The target was bacterial [ribosomal protein bS18]-alanine N-acetyltransferase.

Target sequence: MPTVDFCILPLRKVDLPAVLLVERACYPHPWNAEQFLQELNNPVATVDLLWADGQLAGYICFWLIAGEMQILNVATAPEWRRRGVAGRLLEHAIVRCHAVGLESAWLEVRAGNRAAIFLYHQHGFVADVTRKGYYRDGEDALLMVRRF

Starting binder sequence: SVKERMKRLIKEAKKFVRKYREIRRINPSQIEIEDIEKIEELIEEIEKVLKENPDSKNFELIKELKDLKELLIGLRIVLKVMKEGFEERLERQ

This is the structural model for those sequences.
Amino acid sequence: MPTVDFCILPLRKVDLPAVLLVERACYPHPWNAEQFLQELNNPVATVDLLWADGQLAGYICFWLIAGEMQILNVATAPEWRRRGVAGRLLEHAIVRCHAVGLESAWLEVRAGNRAAIFLYHQHGFVADVTRKGYYRDGEDALLMVRRF
Amino acid sequence: SVKERMKRLIKEAKKFVRKYREIRRINPSQIEIEDIEKIEELIEEIEKVLKENPDSKNFELIKELKDLKELLIGLRIVLKVMKEGFEERLERQ
Repeated sequence: MPTVDFCILPLRKVDLPAVLLVERACYPHPWNAEQFLQELNNPVATVDLLWADGQLAGYICFWLIAGEMQILNVATAPEWRRRGVAGRLLEHAIVRCHAVGLESAWLEVRAGNRAAIFLYHQHGFVADVTRKGYYRDGEDALLMVRRF
Repeated sequence: SVKERMKRLIKEAKKFVRKYREIRRINPSQIEIEDIEKIEELIEEIEKVLKENPDSKNFELIKELKDLKELLIGLRIVLKVMKEGFEERLERQ
């Protein structure tokens, strides 16, 4: 297969238009520019972008507090799905957090999102708690944790 | 003494960090608004002791206070978000 050149870089203000396009393609209730700017100004937050052949393929938004990583979202542009984008972003974020002391990583995921749950299992996350009726449409959330 | 004041602030900061470990498991109703206010006051007190003692030879305590201050700033942000509207930020997953 042809090699795609992946590059992971932190979010800059100039990247917001590309991020918003991916965000709107991924979520029924997308963040707006202001919400991403709040994360840029948040000292515990990181937003990392994966660029593939000059296109924004995905991004991850997370917090790190007292060795506890809180993954807020992992988004993959529709045209880049099932090409390892989410996994690369996730592992890059974990390696980055290890450099400054990582004890655990936490996320919620829709209980019916089997692809995401499988991905998180492959990356060492295990189910912890089910949050009944967590999402607006009544779907349960699965709380998943990876301990280090 | 300055040393004992630094040790007290470290102890207080660690209390909050321990109380709110594994914060994703904590129900927002369990987050005490008084703790957010106390954390803000503690951040200010740490900043004051560091500013007032720039030449202090308590290097290990100073490093620990600086590290804990950053953790407290982050913790305050997360506690406010969880108390005031965490559900909106998590709807995306």

Nothing was measured experimentally; all structures and binding effects are computational predictions.

The first mutant, Leu71Ile with Gln93Asn, looked like a better binder than the starting design in the predictions. Binder residue 93 traded hydrogen bonds with the target's Leu72 and Arg110 for ones with Glu108 and Tyr135, while residue 71 lost most of its packing against the target's Ile65 and Ala66. Neither swap was tested alone, and both entered the template, the best design so far.

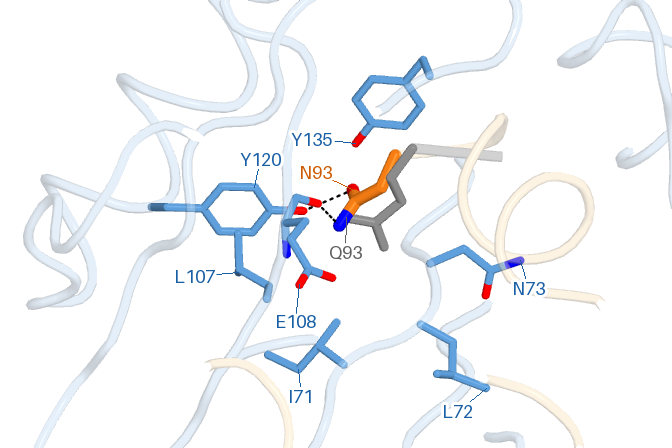
Gln93Asn near target Leu72, Glu108 and Tyr135, with the old side chain gray, the new one orange and target residues blue. Each close-up shows one of several predicted models, with close polar atoms joined by dashes; the description keeps to bonds found in a majority of the models.

When introduced into this template, Arg25Tyr and Asn93Tyr were predicted to impair binding severely. Arg25 had rested on the target's Trp106 and formed a salt bridge with its Asp128, which a neutral tyrosine cannot do. The mutant could not be placed reliably, so its contacts were unknown.

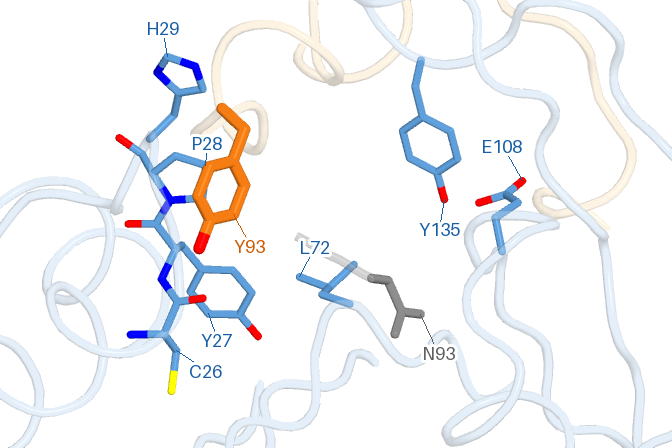
Asn93Tyr laid onto the earlier pose, near target Tyr27, Glu108 and Tyr135.

In the model, Glu22Arg rendered the binder less sticky toward the target. A salt bridge to the target's Arg147 gave way to neighbouring positive charges, and packing against its Trp106 disappeared. These changes probably outweighed a new salt bridge to the target's Glu68.

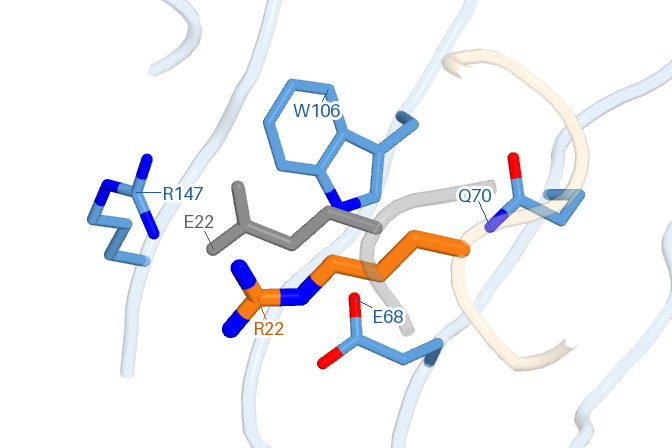
Glu22Arg with target Glu68, Trp106 and Arg147.

In silico, the affinity of the Arg21Lys, Val78Pro and Glu91His mutant declined sharply relative to the template. Arg21 had paired with the target's Glu68 and Glu103, Val78 had touched its Trp63 and Ile65, and Glu91 had paired with its Arg136. Proline may have disrupted the binder's third helix, but no dependable complex emerged and no swap was isolated.

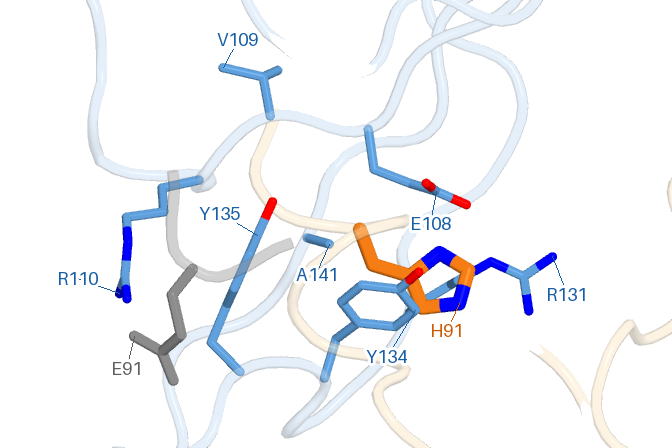
Glu91His laid onto the earlier pose, near target Arg110, Tyr134 and Tyr135.

Engineered into the template, Glu22Gln and Phe86Leu loosened predicted binding. Gln22 retained contact with the target's Glu68 and Trp106 but lacked the charge to pair with its Arg147. In the binder's fourth helix, Leu86 gave up phenylalanine's packing against the target's Tyr134. Either loss could have mattered.

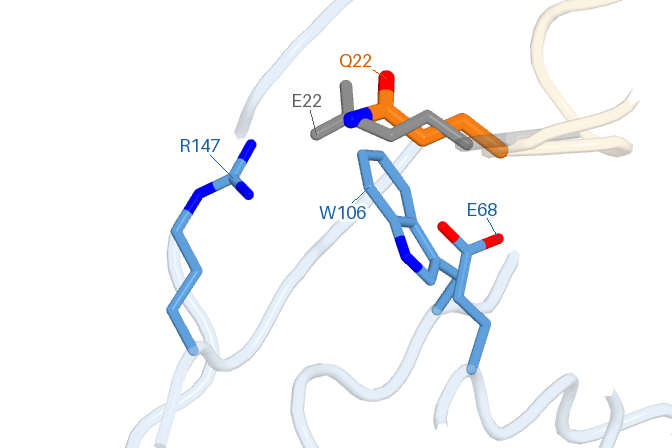
Glu22Gln with target Glu68, Trp106 and Arg147.

Carrying Arg24Asn and Leu90Val, the binder was expected to bind far less readily. Its Arg24 had reached from a loop to pair with the target's Glu108, hydrogen-bond to Gln70 and lie against Trp106 and Leu143. Leu90 had contacted the target's Tyr134 and Tyr135. A short, neutral asparagine probably could not replace that arginine, although the mutant's placement was uncertain.

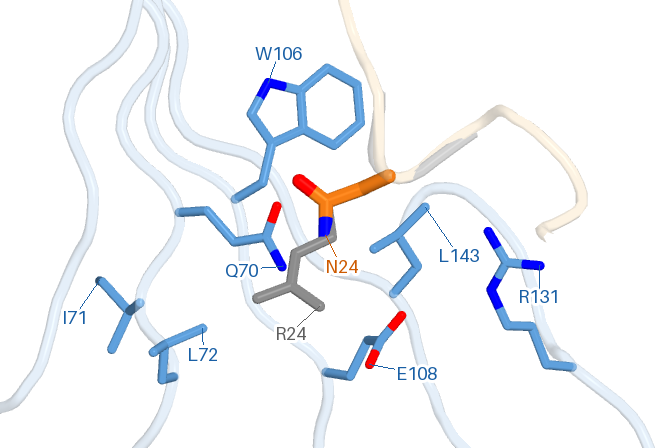
Arg24Asn with target Gln70, Trp106 and Glu108.

The Arg25Pro mutant looked like a far worse binder than the template when modelled, and had no convincing binding mode. Proline cannot supply arginine's salt bridge to the target's Asp128, and it restricts the backbone, so lost contacts and a distorted binder loop were both plausible causes.

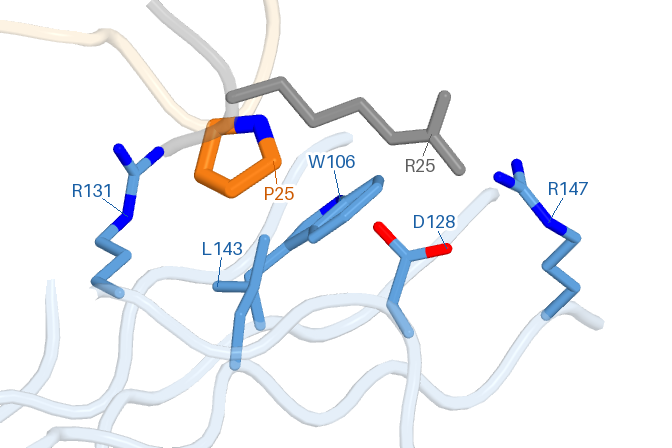
Arg25Pro laid onto the earlier pose, near target Trp106 and Asp128.

Introduced together, Ile23His and Arg89Lys greatly impaired computed binding. Ile23 had only grazed the target's Glu68 and Gln70, whereas Arg89 had lain against its Trp31 and paired with its Glu39. Lysine keeps the positive charge, and without a reliable complex the size of the decline went unexplained.

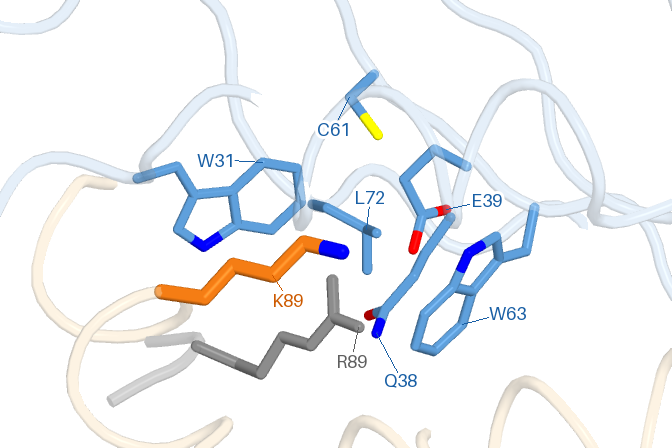
Arg89Lys with target Trp31 and Glu39.

Leu90Val with Asn93Arg rendered the modelled binder about as sticky as before, and the template was retained. Val90 kept contact with the target's Tyr134 but not Tyr135, and Arg93 lost asparagine's hydrogen bonds. Those interactions therefore seemed dispensable, which pointed to Arg24Asn as the likelier problem in the earlier mutant containing Leu90Val.

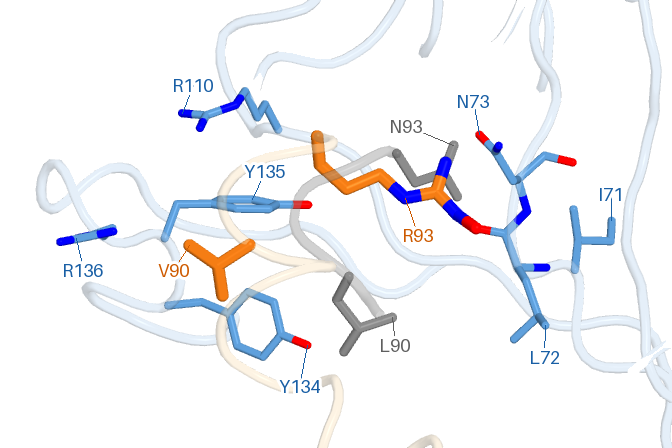
Asn93Arg and Leu90Val with target Asn73, Arg110, Tyr134 and Tyr135.

In silico, the affinity of the Ile23His and Arg89Met mutant fell far below the template's, and its orientation on the target was unresolved. Methionine cannot form arginine's salt bridge to the target's Glu39. However, Ile23His was shared with the Arg89Lys mutant and could have accounted for both declines.

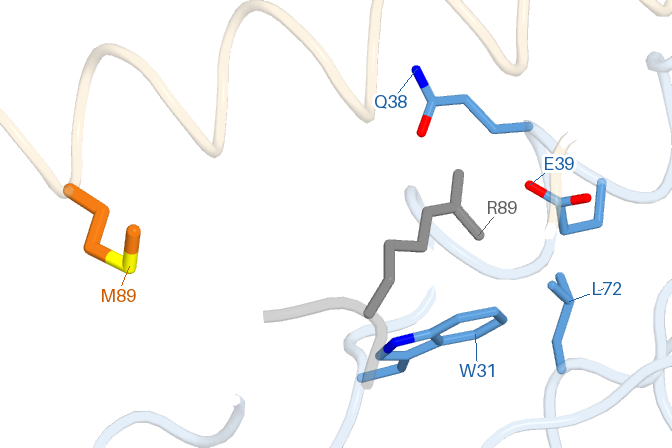
Arg89Met laid onto the earlier pose, near target Trp31 and Glu39.

Built into the template, Val78Ile tightened predicted binding and was carried forward. This third-helix residue kept its contacts with the target's Trp63 and Ile65 and now reached Gln70. The binder's Leu75 and Ile77 also settled against Ile65 and Trp63, respectively. The extra carbon probably filled this largely hydrophobic patch more fully.

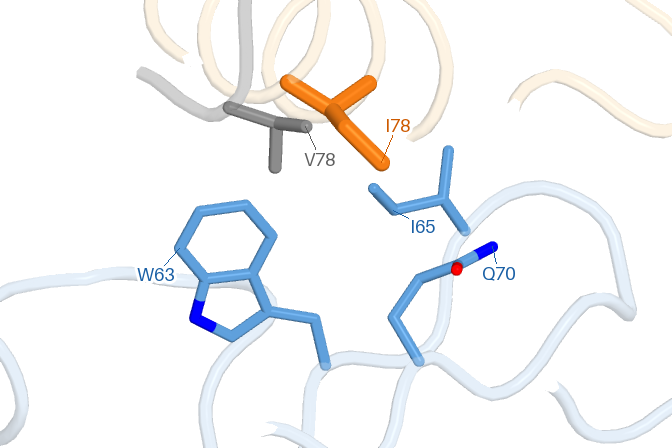
Val78Ile with target Trp63, Ile65 and Gln70.

With Arg89Glu and Leu90Ile, the binder was predicted to bind much less readily, and it adopted a different pose. Residue 89 lost its salt bridge to the target's Glu39, and residue 90 its packing against the target's Leu72. Repulsion between the glutamates may have contributed.

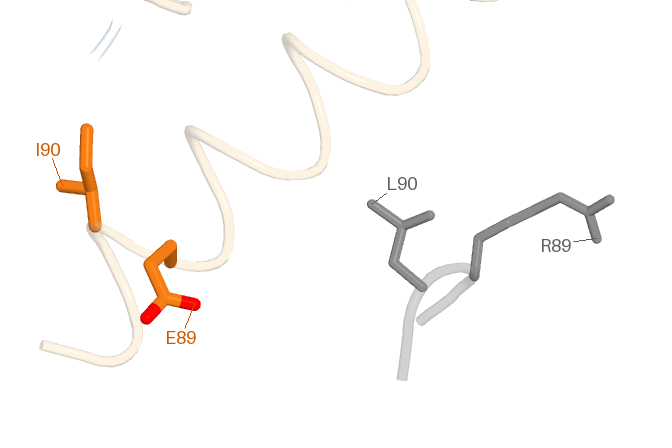
Arg89Glu and Leu90Ile, with the old binder laid onto the new pose and no target residue close enough to draw.

The Glu88Ile mutant looked, by computation, like a much worse binder than the template. Glu88 had merely brushed the target's Trp31 and Arg136, and Ile88 made no lasting contact. The binder's Val81 also came away from the target's Trp63, but these changes hardly explained so large an effect.

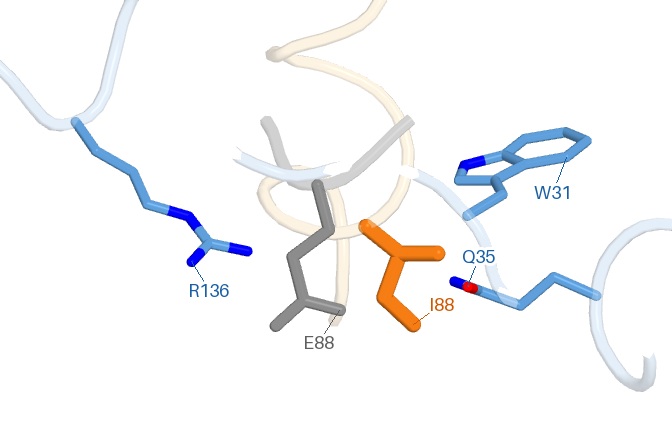
Glu88Ile with target Trp31, Gln35 and Arg136.

When introduced into the template, Glu22Met, Glu70Met and Glu88Asp impaired modelled binding. Met70 gained contact with the target's Pro43 and Asp88 paired with its Arg136, but Met22 could not maintain the salt bridge to its Arg147. The pose shifted, and the binder's Arg24 lost hydrogen bonds to the target's Gln70 and Arg131. The disturbance to this binder loop may have outweighed the gains.

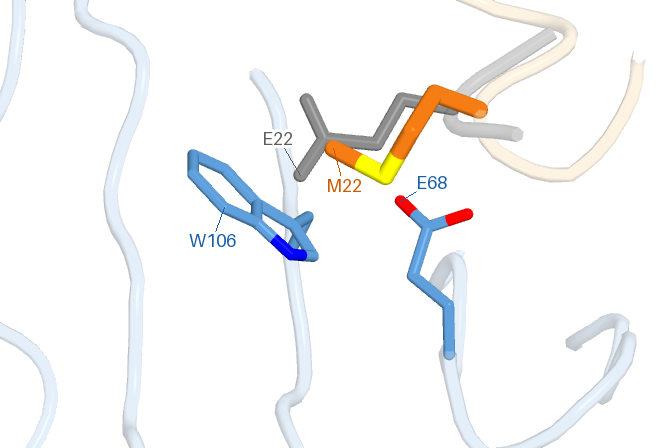
Glu22Met near target Glu68 and Trp106, with the old binder laid onto the new pose.

Arg25Ile with Glu70Leu made the binder far less sticky in the prediction, leaving no trustworthy complex. Glu70 had lacked a stable contact, whereas Arg25 had engaged the target's Trp106 and Asp128. Loss of that arginine was the likelier cause, in line with the tyrosine and proline swaps there.

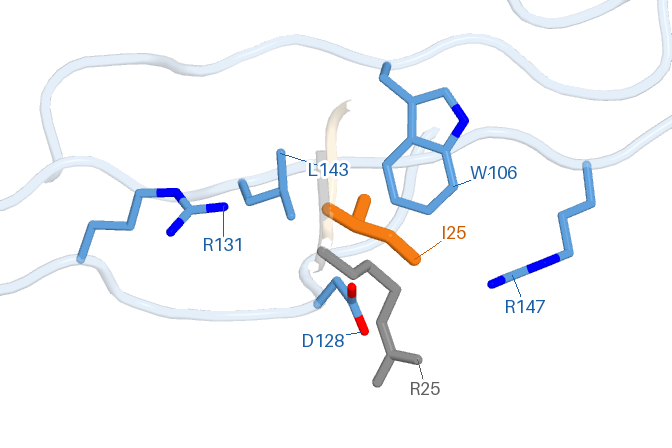
Arg25Ile laid onto the earlier pose, near target Trp106 and Asp128.

In silico, the affinity of the Arg89Tyr, Leu90Thr and Glu91Asp mutant improved over the template, which it replaced. Instead of a salt bridge, Tyr89 made hydrogen bonds to the target's Gln38 and Glu39, and it lay against that chain's Trp31. Asp91 paired with the target's Arg110 rather than Arg136, while Thr90 made only glancing contact. Together the new interactions apparently offset the loss of the binder's Glu22 contacts.

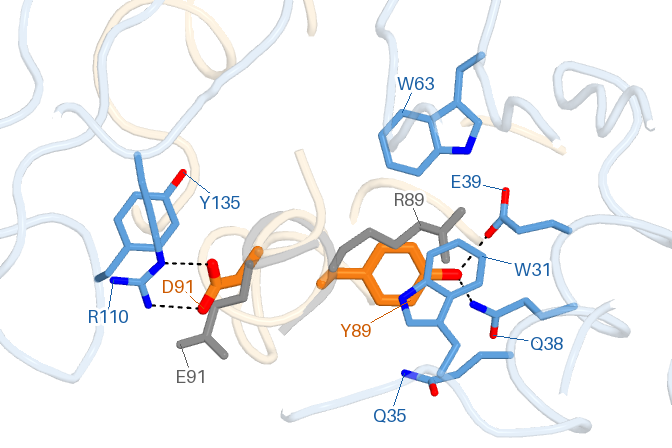
Arg89Tyr and Glu91Asp with target Trp31, Gln38, Glu39 and Arg110.

Engineered into that template, Leu9Phe and Glu70Leu tightened predicted binding, and both were kept. Binder residue 9, in the first helix, had no persistent target contact before or after. Leu70 covered the target's Pro43 and Val44, where glutamate had reached only Pro43, and the binder's Glu22 regained its contacts. A better nonpolar match was plausible, though an indirect effect of Phe9 could not be excluded.

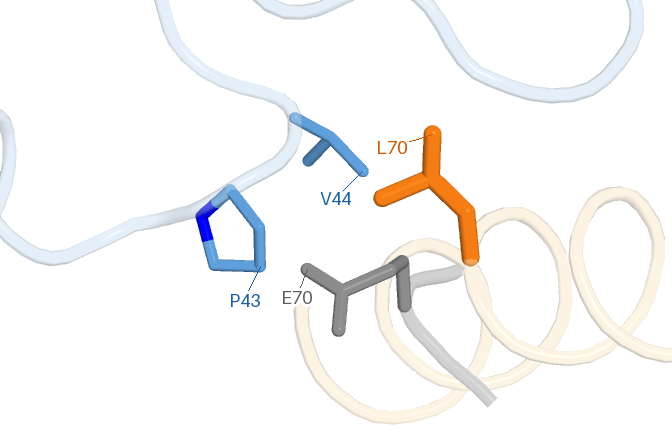
Glu70Leu with target Pro43 and Val44.

This last mutant was the best design overall and was predicted to bind far better than the start. It carried Leu9Phe, Glu70Leu, Leu71Ile, Val78Ile, Arg89Tyr, Leu90Thr, Glu91Asp and Gln93Asn.

Final sequence: SVKERMKRFIKEAKKFVRKYREIRRINPSQIEIEDIEKIEELIEEIEKVLKENPDSKNFELIKELKDLKLILIGLRIILKVMKEGFEEYTDRN

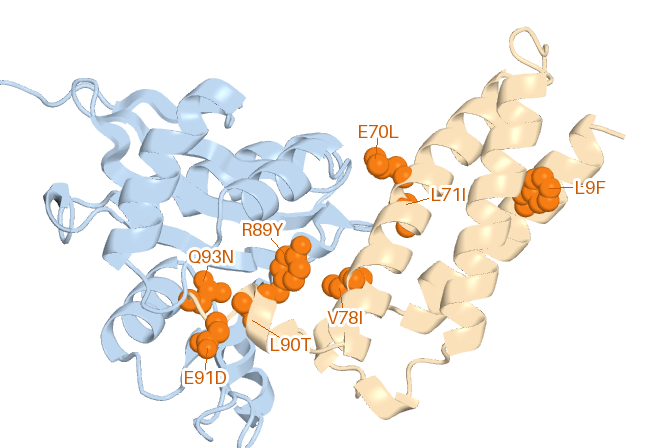
The final complex, with the target pale blue, the binder pale orange and side chains that differ from the start as orange spheres.

Overall, the predictions favored a binder with a charged loop, a hydrophobic helix face and a mixed aromatic and charged C-terminal segment. In the loop, Arg21 paired with the target's Glu68 and Glu103, Glu22 with its Arg147, Arg24 with its Glu108 and Arg25 with its Asp128. On the third helix, aliphatic side chains were favored: Leu70 against the target's Pro43 and Val44, and Ile78, the only gain isolated by a single swap, against its Trp63 and Ile65. Near the C terminus, Tyr89 offered a ring to the target's Trp31 and a hydrogen bond to its Glu39, while Asp91 and the unvaried Arg92 complemented its Arg110 and Glu23. Binder positions 90 and 93 tolerated some variation. The predictions argued against replacing the binder's Arg24 or Arg25, removing the negative charge at 22 or placing isoleucine at 88. With less certainty, they also disfavored histidine at 23, proline at 78 and glutamate at 89.